The target is a phage tail assembly protein from Francisella.

Target sequence: MNVEKIELRDEVELLDGKKTKTLELREPTRADLAAVHRVAKTDIAREDAMIIRLSGISQESLDNMPICDNNKVVYALEKMGAFDYDPKS

Starting nanobody binder, numbered sequentially like the target: QVQLVESGGGLVQAGGSLRLSCAASGFTGGTRDIHWYRQAPGKEREWVAAISWGSGDTHYADSVKGRFTISRDNAKNTVYLQMNSLKPEDTAVYYCNVVHRKIAGGSSEYWGQGTQVTVSA

Modelled complex:
Amino acid sequence: MNVEKIELRDEVELLDGKKTKTLELREPTRADLAAVHRVAKTDIAREDAMIIRLSGISQESLDNMPICDNNKVVYALEKMGAFDYDPKS
Amino acid sequence: QVQLVESGGGLVQAGGSLRLSCAASGFTGGTRDIHWYRQAPGKEREWVAAISWGSGDTHYADSVKGRFTISRDNAKNTVYLQMNSLKPEDTAVYYCNVVHRKIAGGSSEYWGQGTQVTVSA
Repeated sequence: MNVEKIELRDEVELLDGKKTKTLELREPTRADLAAVHRVAKTDIAREDAMIIRLSGISQESLDNMPICDNNKVVYALEKMGAFDYDPKS
Repeated sequence: QVQLVESGGGLVQAGGSLRLSCAASGFTGGTRDIHWYRQAPGKEREWVAAISWGSGDTHYADSVKGRFTISRDNAKNTVYLQMNSLKPEDTAVYYCNVVHRKIAGGSSEYWGQGTQVTVSA
């Protein structure tokens, strides 16, 4: 299973209580997509649910994440193919 | 509300340069693929260049390779098209196009209003 490691500017808290500046995202699966679709109704809530499932980051840390770190998470998700495809690409 | 505003167009002599901007606002979450298209009078709209919001990977039409450079400033939510060595054939309305990609939410396409570029001989 592939893991993307992201070096954050600011520390975050994981759901297990650990704090880290290195966020690890595992490769998303079809089951992950199905689960986030089932449990979340908005695009932002689905994105948050996916990030939490893949990395174990707390919702509070995600809500407070500076934009510069959030952009790194978006890049990792993009690299792993987590977003719906662009028909123009 | 998503808004795309192009700017930087104008009149320039052949061999000159212009930099177009596409200021994109109102996007929440997801990622974006940003494209420049152009349309000359009486012709079909043609693709010019693309950049990925996350990775920054760039792609160019053969007709502009080596002359045009697409870039982004993610902090300003702005994409640029640097156009060098301009030719009269580059005369067109240039459009910014964004494909907004989401997790399990599909994709949405947005177009700006365009900015005129006129290259005189």

All structures and outcomes here are computed rather than measured, so every statement about binding is a prediction from a modeled interface.

## Two arginines

What happens when the starting binder takes G54R in CDR2 and G105R in CDR3?

Prediction: Computed binding goes down sharply. Gly54 only grazes the target's Tyr75 and Glu78, while Gly105 makes a backbone hydrogen bond to the target's Asp84. The candidate has no reliable pose, so neither arginine can be singled out. The start remains the working design, which changes only when a candidate is superior.

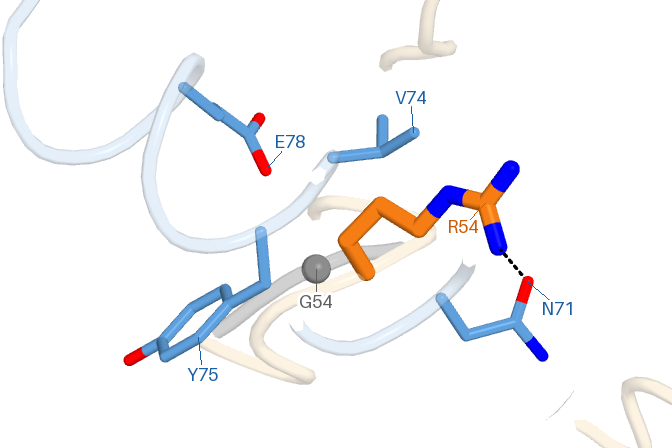
G54R near Asn71, Val74, Tyr75 and Glu78, with the old side chain gray, the new one orange and target residues blue. These views use one predicted model apiece and draw its polar contacts as dashes; the text counts only contacts that most of the models share.

## Leucine at 104

How does A104L in CDR3 fare?

Prediction: It is predicted to be harmful. Ala104 rests against the target's His37, and its backbone bonds to the target's Arg46. Leucine leaves the pose uncertain, perhaps because this spot has room only for a small side chain.

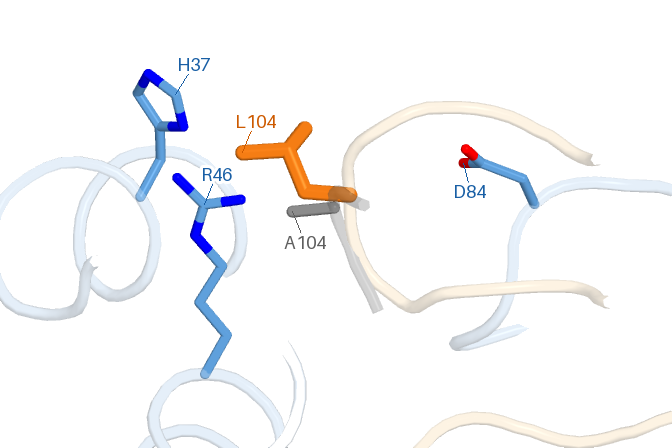
A104L with the target's His37, Arg46 and Asp84.

## Positions 33 and 107

What follows from D33L in CDR1 with S107D in CDR3?

Prediction: The pair is predicted to weaken binding. Asp33 touches the target's Asp86 despite their like charges, whereas leucine keeps no consistent contact. The binder's Ser107 is hardly engaged, and aspartate there brings a negative charge near that same Asp86. Packing against the target's Lys88 is also lost.

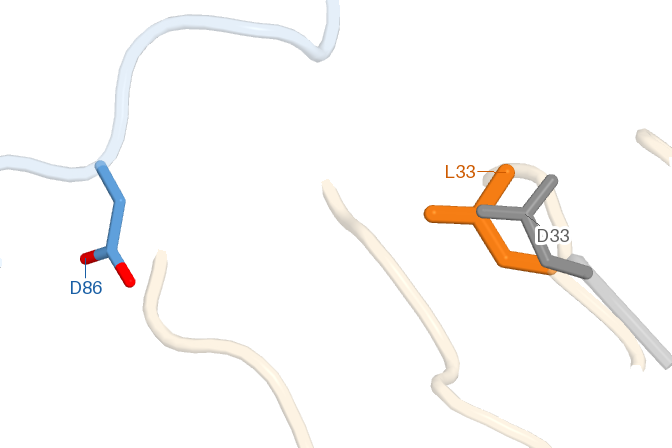
D33L beside the target's Asp86.

## Serine at 106

Does G106S in CDR3 make a difference?

Prediction: It is predicted to be harmless but no improvement, and is not kept. Binder positions 105 and 106 lose their backbone hydrogen bonds to the target's Asp84, but Ser107 gains one and Ile103 meets the target's Arg46. These changes may roughly cancel.

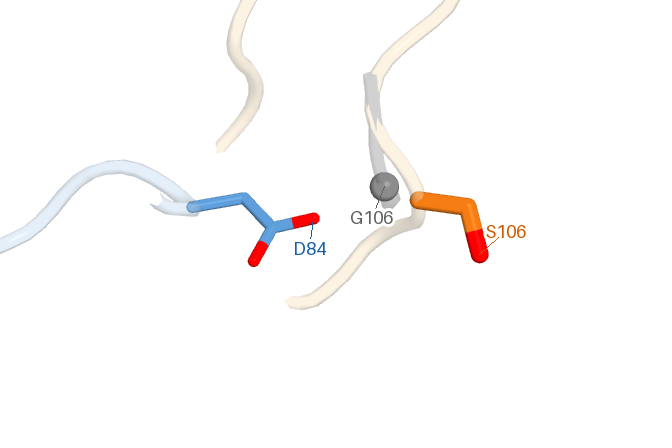
G106S beside the target's Asp84.

## Positions 97 and 99

What do N97D and V99I do together in CDR3?

Prediction: Predicted affinity rises, and this becomes the working design. Asn97's hydrogen bond to the target's Lys88 turns into a salt bridge, while isoleucine, like valine, lies against the target's Asp86 and Lys88. The binder's Arg101 loses its salt bridge to the target's Glu78. The new charge pair is a plausible source of the gain, though the substitutions come together.

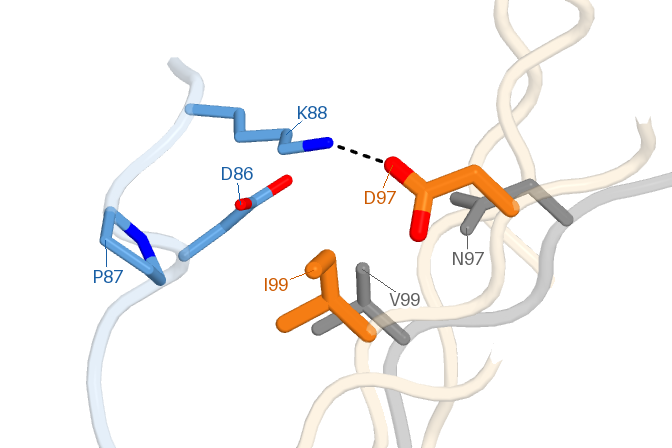
N97D and V99I with the target's Asp86, Pro87 and Lys88.

## Positions 52 and 54

How does CDR2 respond to S52N and G54E?

Prediction: The candidate is inferior by the score. Asn52 gains a hydrogen bond to the target's Glu78, which serine only brushes. Glu54 reaches the target's Val74 and Tyr75 but puts a like charge beside Glu78. The binder's Thr31 and Ser55 lose their bonds to that glutamate, so repulsion may be unsettling the site.

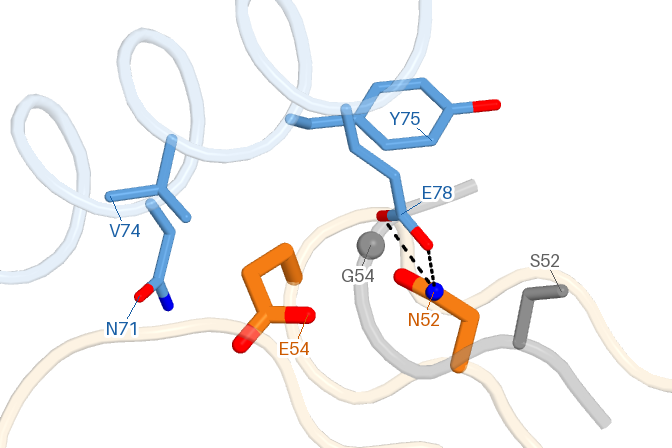
S52N and G54E with the target's Asn71, Val74, Tyr75 and Glu78.

## Positions 101 and 104

What comes of R101K with A104F in CDR3?

Prediction: Predicted affinity falls steeply. Arg101 lies against the target's Phe83 and Asp86 and bonds to the backbone of its Asp84. Ala104's backbone bonds to the target's Arg46 and Asp84. The candidate cannot be placed with confidence. Crowding at 104 would fit the leucine result, but lysine may also contribute.

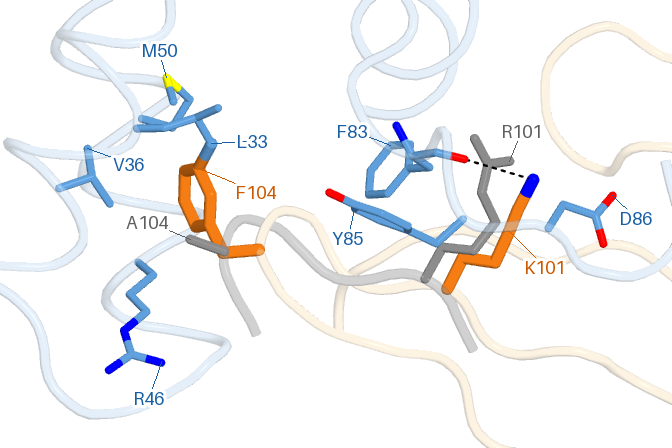
R101K and A104F amid target residues including Arg46, Met50, Phe83 and Asp86.

## Threonine at 30

What is the effect of G30T in CDR1?

Prediction: It is predicted to be very harmful. Gly30 makes a backbone hydrogen bond to the target's Glu47, and with threonine no dependable pose emerges. The close approach may require glycine's small size or backbone freedom.

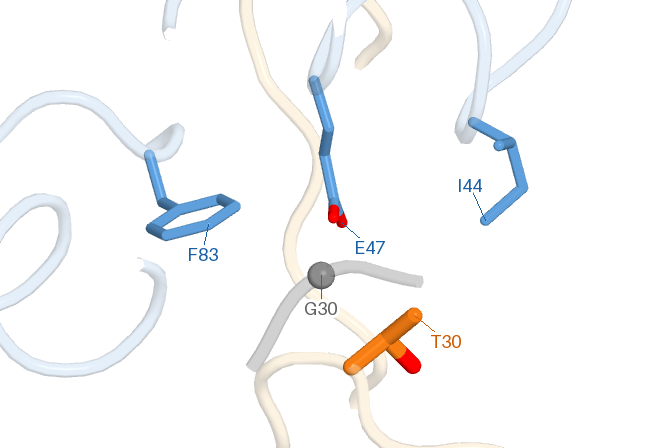
G30T with the target's Ile44, Glu47 and Phe83.

## Positions 102 and 105

How do K102H and G105Y fare in CDR3?

Prediction: Computed binding drops a long way. Lys102 forms a salt bridge with the target's Asp43, and both it and Gly105 use their backbones to bond to the target's Asp84. Histidine is shorter and mostly uncharged, and tyrosine adds bulk, but the model is too uncertain to show which matters.

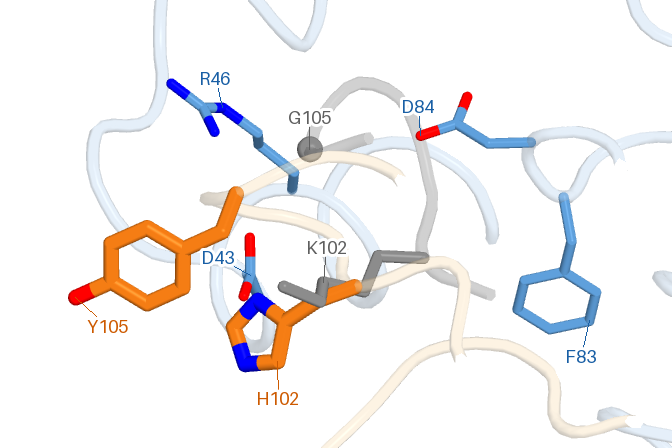
K102H and G105Y laid onto the earlier design's pose, with the target's Asp43, Arg46, Phe83 and Asp84.

## Positions 54 and 55

What happens with G54Y and S55V in CDR2?

Prediction: The pair is predicted to strengthen binding greatly and joins the working design. Where glycine offers only a backbone bond, Tyr54 spreads across the target's Asn71, Val74, Tyr75 and Glu78. Val55 gives up serine's side-chain bond to Glu78 but nestles against the target's Tyr75, Glu78 and Lys79. Both backbone bonds to Glu78 survive, and the binder's Ser52 adds a hydrogen bond to it. Covering more of this helix probably explains the joint gain.

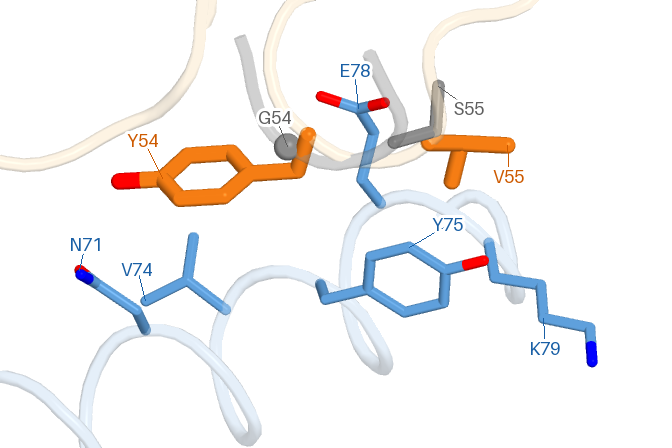
G54Y and S55V with the target's Asn71, Val74, Tyr75, Glu78 and Lys79.

## Moving the ring

What if Y54I and V55Y shift the aromatic ring one place along CDR2?

Prediction: The candidate is far inferior by the score. The snug contacts of Tyr54 and Val55 with the target helix give way to an unresolved pose. The pair remains largely hydrophobic, so the placement of each shape seems to matter.

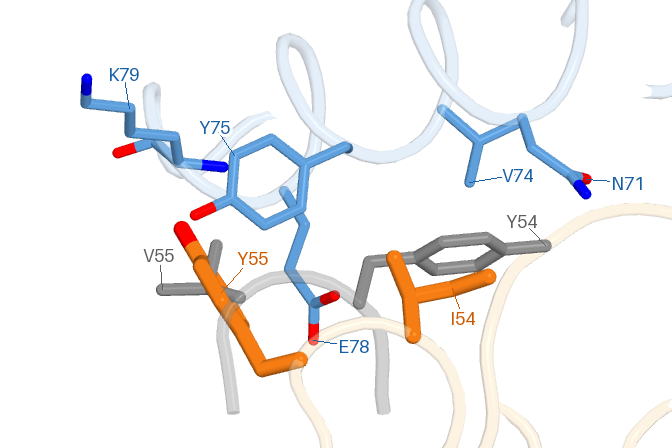
Y54I and V55Y with the target's Asn71, Val74, Tyr75, Glu78 and Lys79.

## Tyrosine at 33

What does D33Y do in CDR1?

Prediction: Computed binding goes down heavily. Tyrosine removes the like charge beside the target's Asp86, touches its Tyr85 and Asp86, and bonds to the backbone of its Asp84. Meanwhile the binder's Arg101 trades its hold on that backbone and on the target's Phe83 for a salt bridge to Asp84. The ring may displace CDR3, though the contacts do not explain so large a loss.

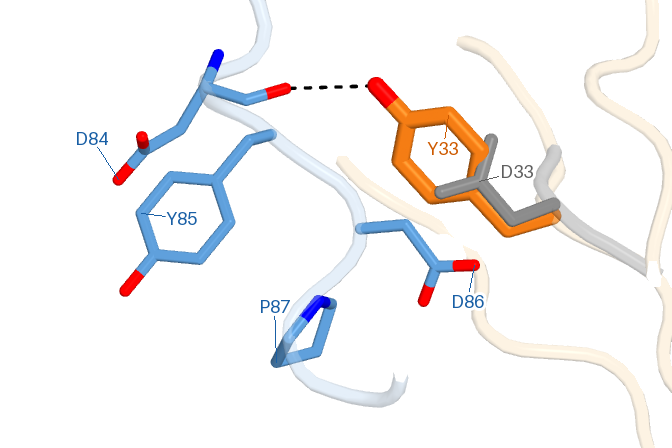
D33Y with the target's Asp84, Tyr85, Asp86 and Pro87.

## Positions 52 and 99

How does the binder take S52R in CDR2 with I99R in CDR3?

Prediction: Predicted affinity falls. Arg52 touches the target's Glu78 without serine's hydrogen bond. Arg99 replaces isoleucine's packing with a salt bridge to the target's Asp86, but also sits near its positive Lys88. With opposite charges so close on the target, attracting one may mean repelling the other.

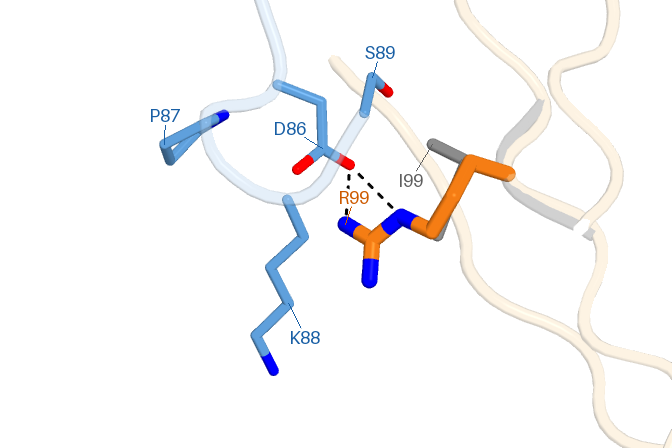
I99R with the target's Asp86, Pro87, Lys88 and Ser89.

## Positions 99 and 101

What results from I99K and R101L in CDR3?

Prediction: The pair is predicted to weaken binding severely, and no trustworthy pose is found. Lysine could meet the same repulsion from the target's Lys88 as arginine at 99. Leucine cannot reproduce Arg101's side-chain bond to the backbone of the target's Asp84. Either could be responsible.

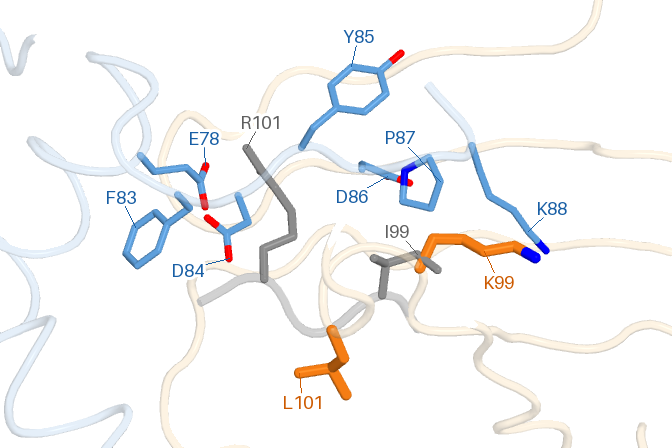
I99K and R101L laid onto the earlier design's pose, with target residues including Phe83, Asp84, Asp86 and Lys88.

## Leucine at 107

How does S107L in CDR3 compare with the working design?

Prediction: It is predicted to be helpful and is carried forward. Serine's hydrogen bond to the backbone of the target's Tyr85 is exchanged for leucine's packing against Asp84 and Tyr85. The binder's Ile103 gains a backbone bond to the target's Arg46, while Lys102 loses its salt bridge. The added nonpolar contact appears to outweigh the polar losses.

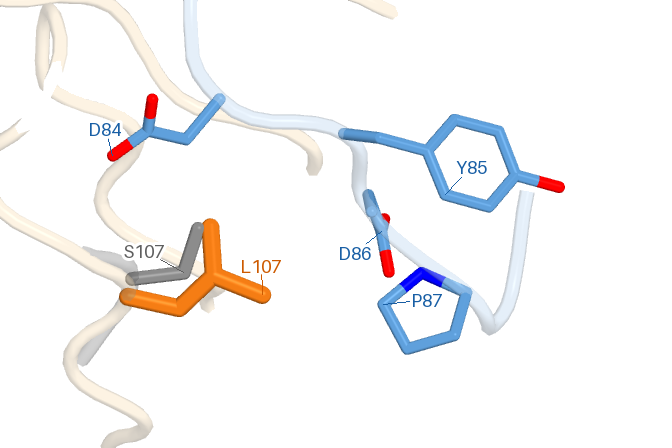
S107L with the target's Asp84, Tyr85, Asp86 and Pro87.

## Serine at 97

What happens on making D97S in CDR3?

Prediction: Predicted affinity falls sharply. Asp97 forms a salt bridge with the target's Lys88, whereas the short, neutral serine makes no lasting contact. This lone substitution supports the inference that the charge pair is an anchor.

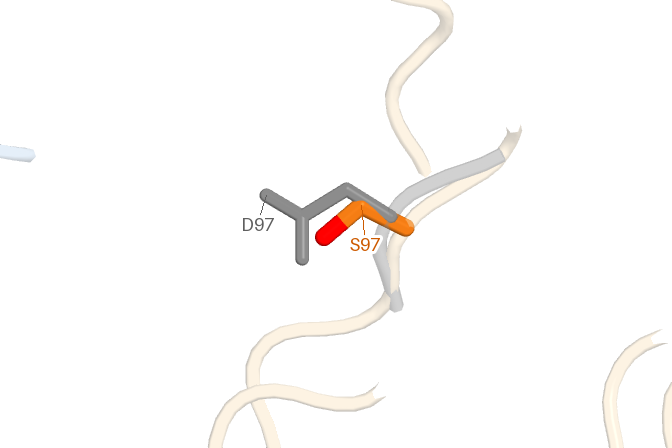
D97S, with the old binder laid onto the new pose and no target residue close enough to draw.

## Positions 54 and 107

What follows from Y54V in CDR2 with L107D in CDR3?

Prediction: The candidate is much inferior by the score. Val54 keeps the target's Val74 and Tyr75 but loses tyrosine's contacts with Asn71 and Glu78, and binder positions 52 and 55 also lose their bonds to Glu78. Asp107 replaces leucine's packing with a like charge near the target's Asp84. Both changes plausibly contribute.

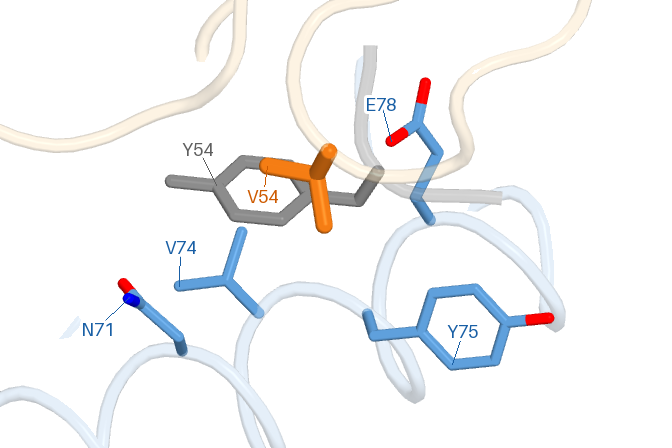
Y54V with the target's Asn71, Val74, Tyr75 and Glu78.

## Positions 30 and 101

What do G30D in CDR1 and R101K in CDR3 bring?

Prediction: Computed binding goes down steeply, with the pose left in doubt. Aspartate adds bulk, as threonine does, and a negative charge where Gly30 bonds to the target's Glu47. Lysine keeps Arg101's charge but lacks its flat guanidinium group, which may suit the target's Phe83. Their separate effects are unknown.

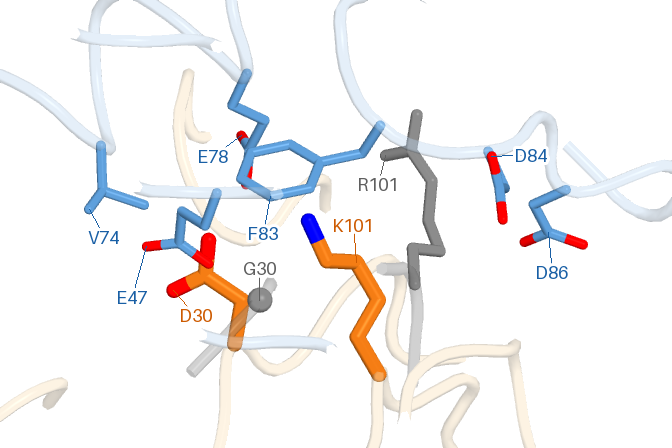
G30D and R101K laid onto the earlier design's pose, with target residues including Glu47, Phe83 and Asp84.

## What this target wants

The best design carries G54Y, S55V, N97D, V99I and S107L. It is far superior to the start by the score, and its interface is modeled with confidence.

Final sequence: QVQLVESGGGLVQAGGSLRLSCAASGFTGGTRDIHWYRQAPGKEREWVAAISWYVGDTHYADSVKGRFTISRDNAKNTVYLQMNSLKPEDTAVYYCDVIHRKIAGGLSEYWGQGTQVTVSA

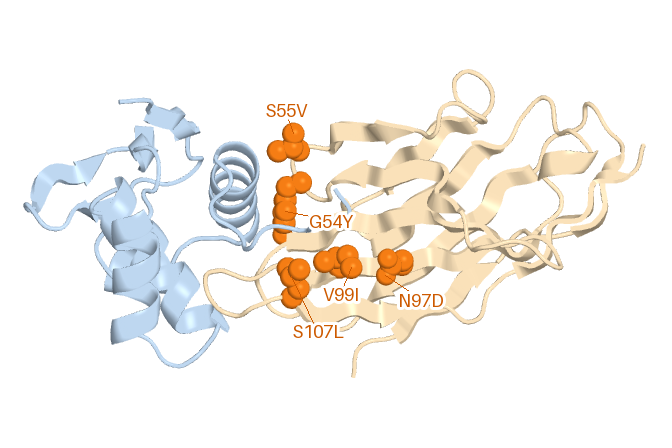
The final complex, with the target pale blue, the binder pale orange and side chains that differ from the start as orange spheres.

Against the target helix from Asn71 to Lys79, the predictions favor an aromatic ring at binder position 54 beside a compact hydrophobe at 55, with hydrogen bonds to the target's Glu78 preserved. Along the target's loop, they favor an acid at binder position 97 facing Lys88, an uncharged branched side chain at 99, and leucine at 107 against Asp84 and Tyr85.

They also favor keeping the binder's Gly30 and Ala104 small and retaining Asp33, despite its acidic neighbor. Arg101, Lys102 and Gly105 look worth keeping too, though they are only changed in pairs. What they disfavor is bulk where the binder's backbone meets the target, new acids at 54 or 107, and positive charge at 99, the charge preferences also resting on paired substitutions.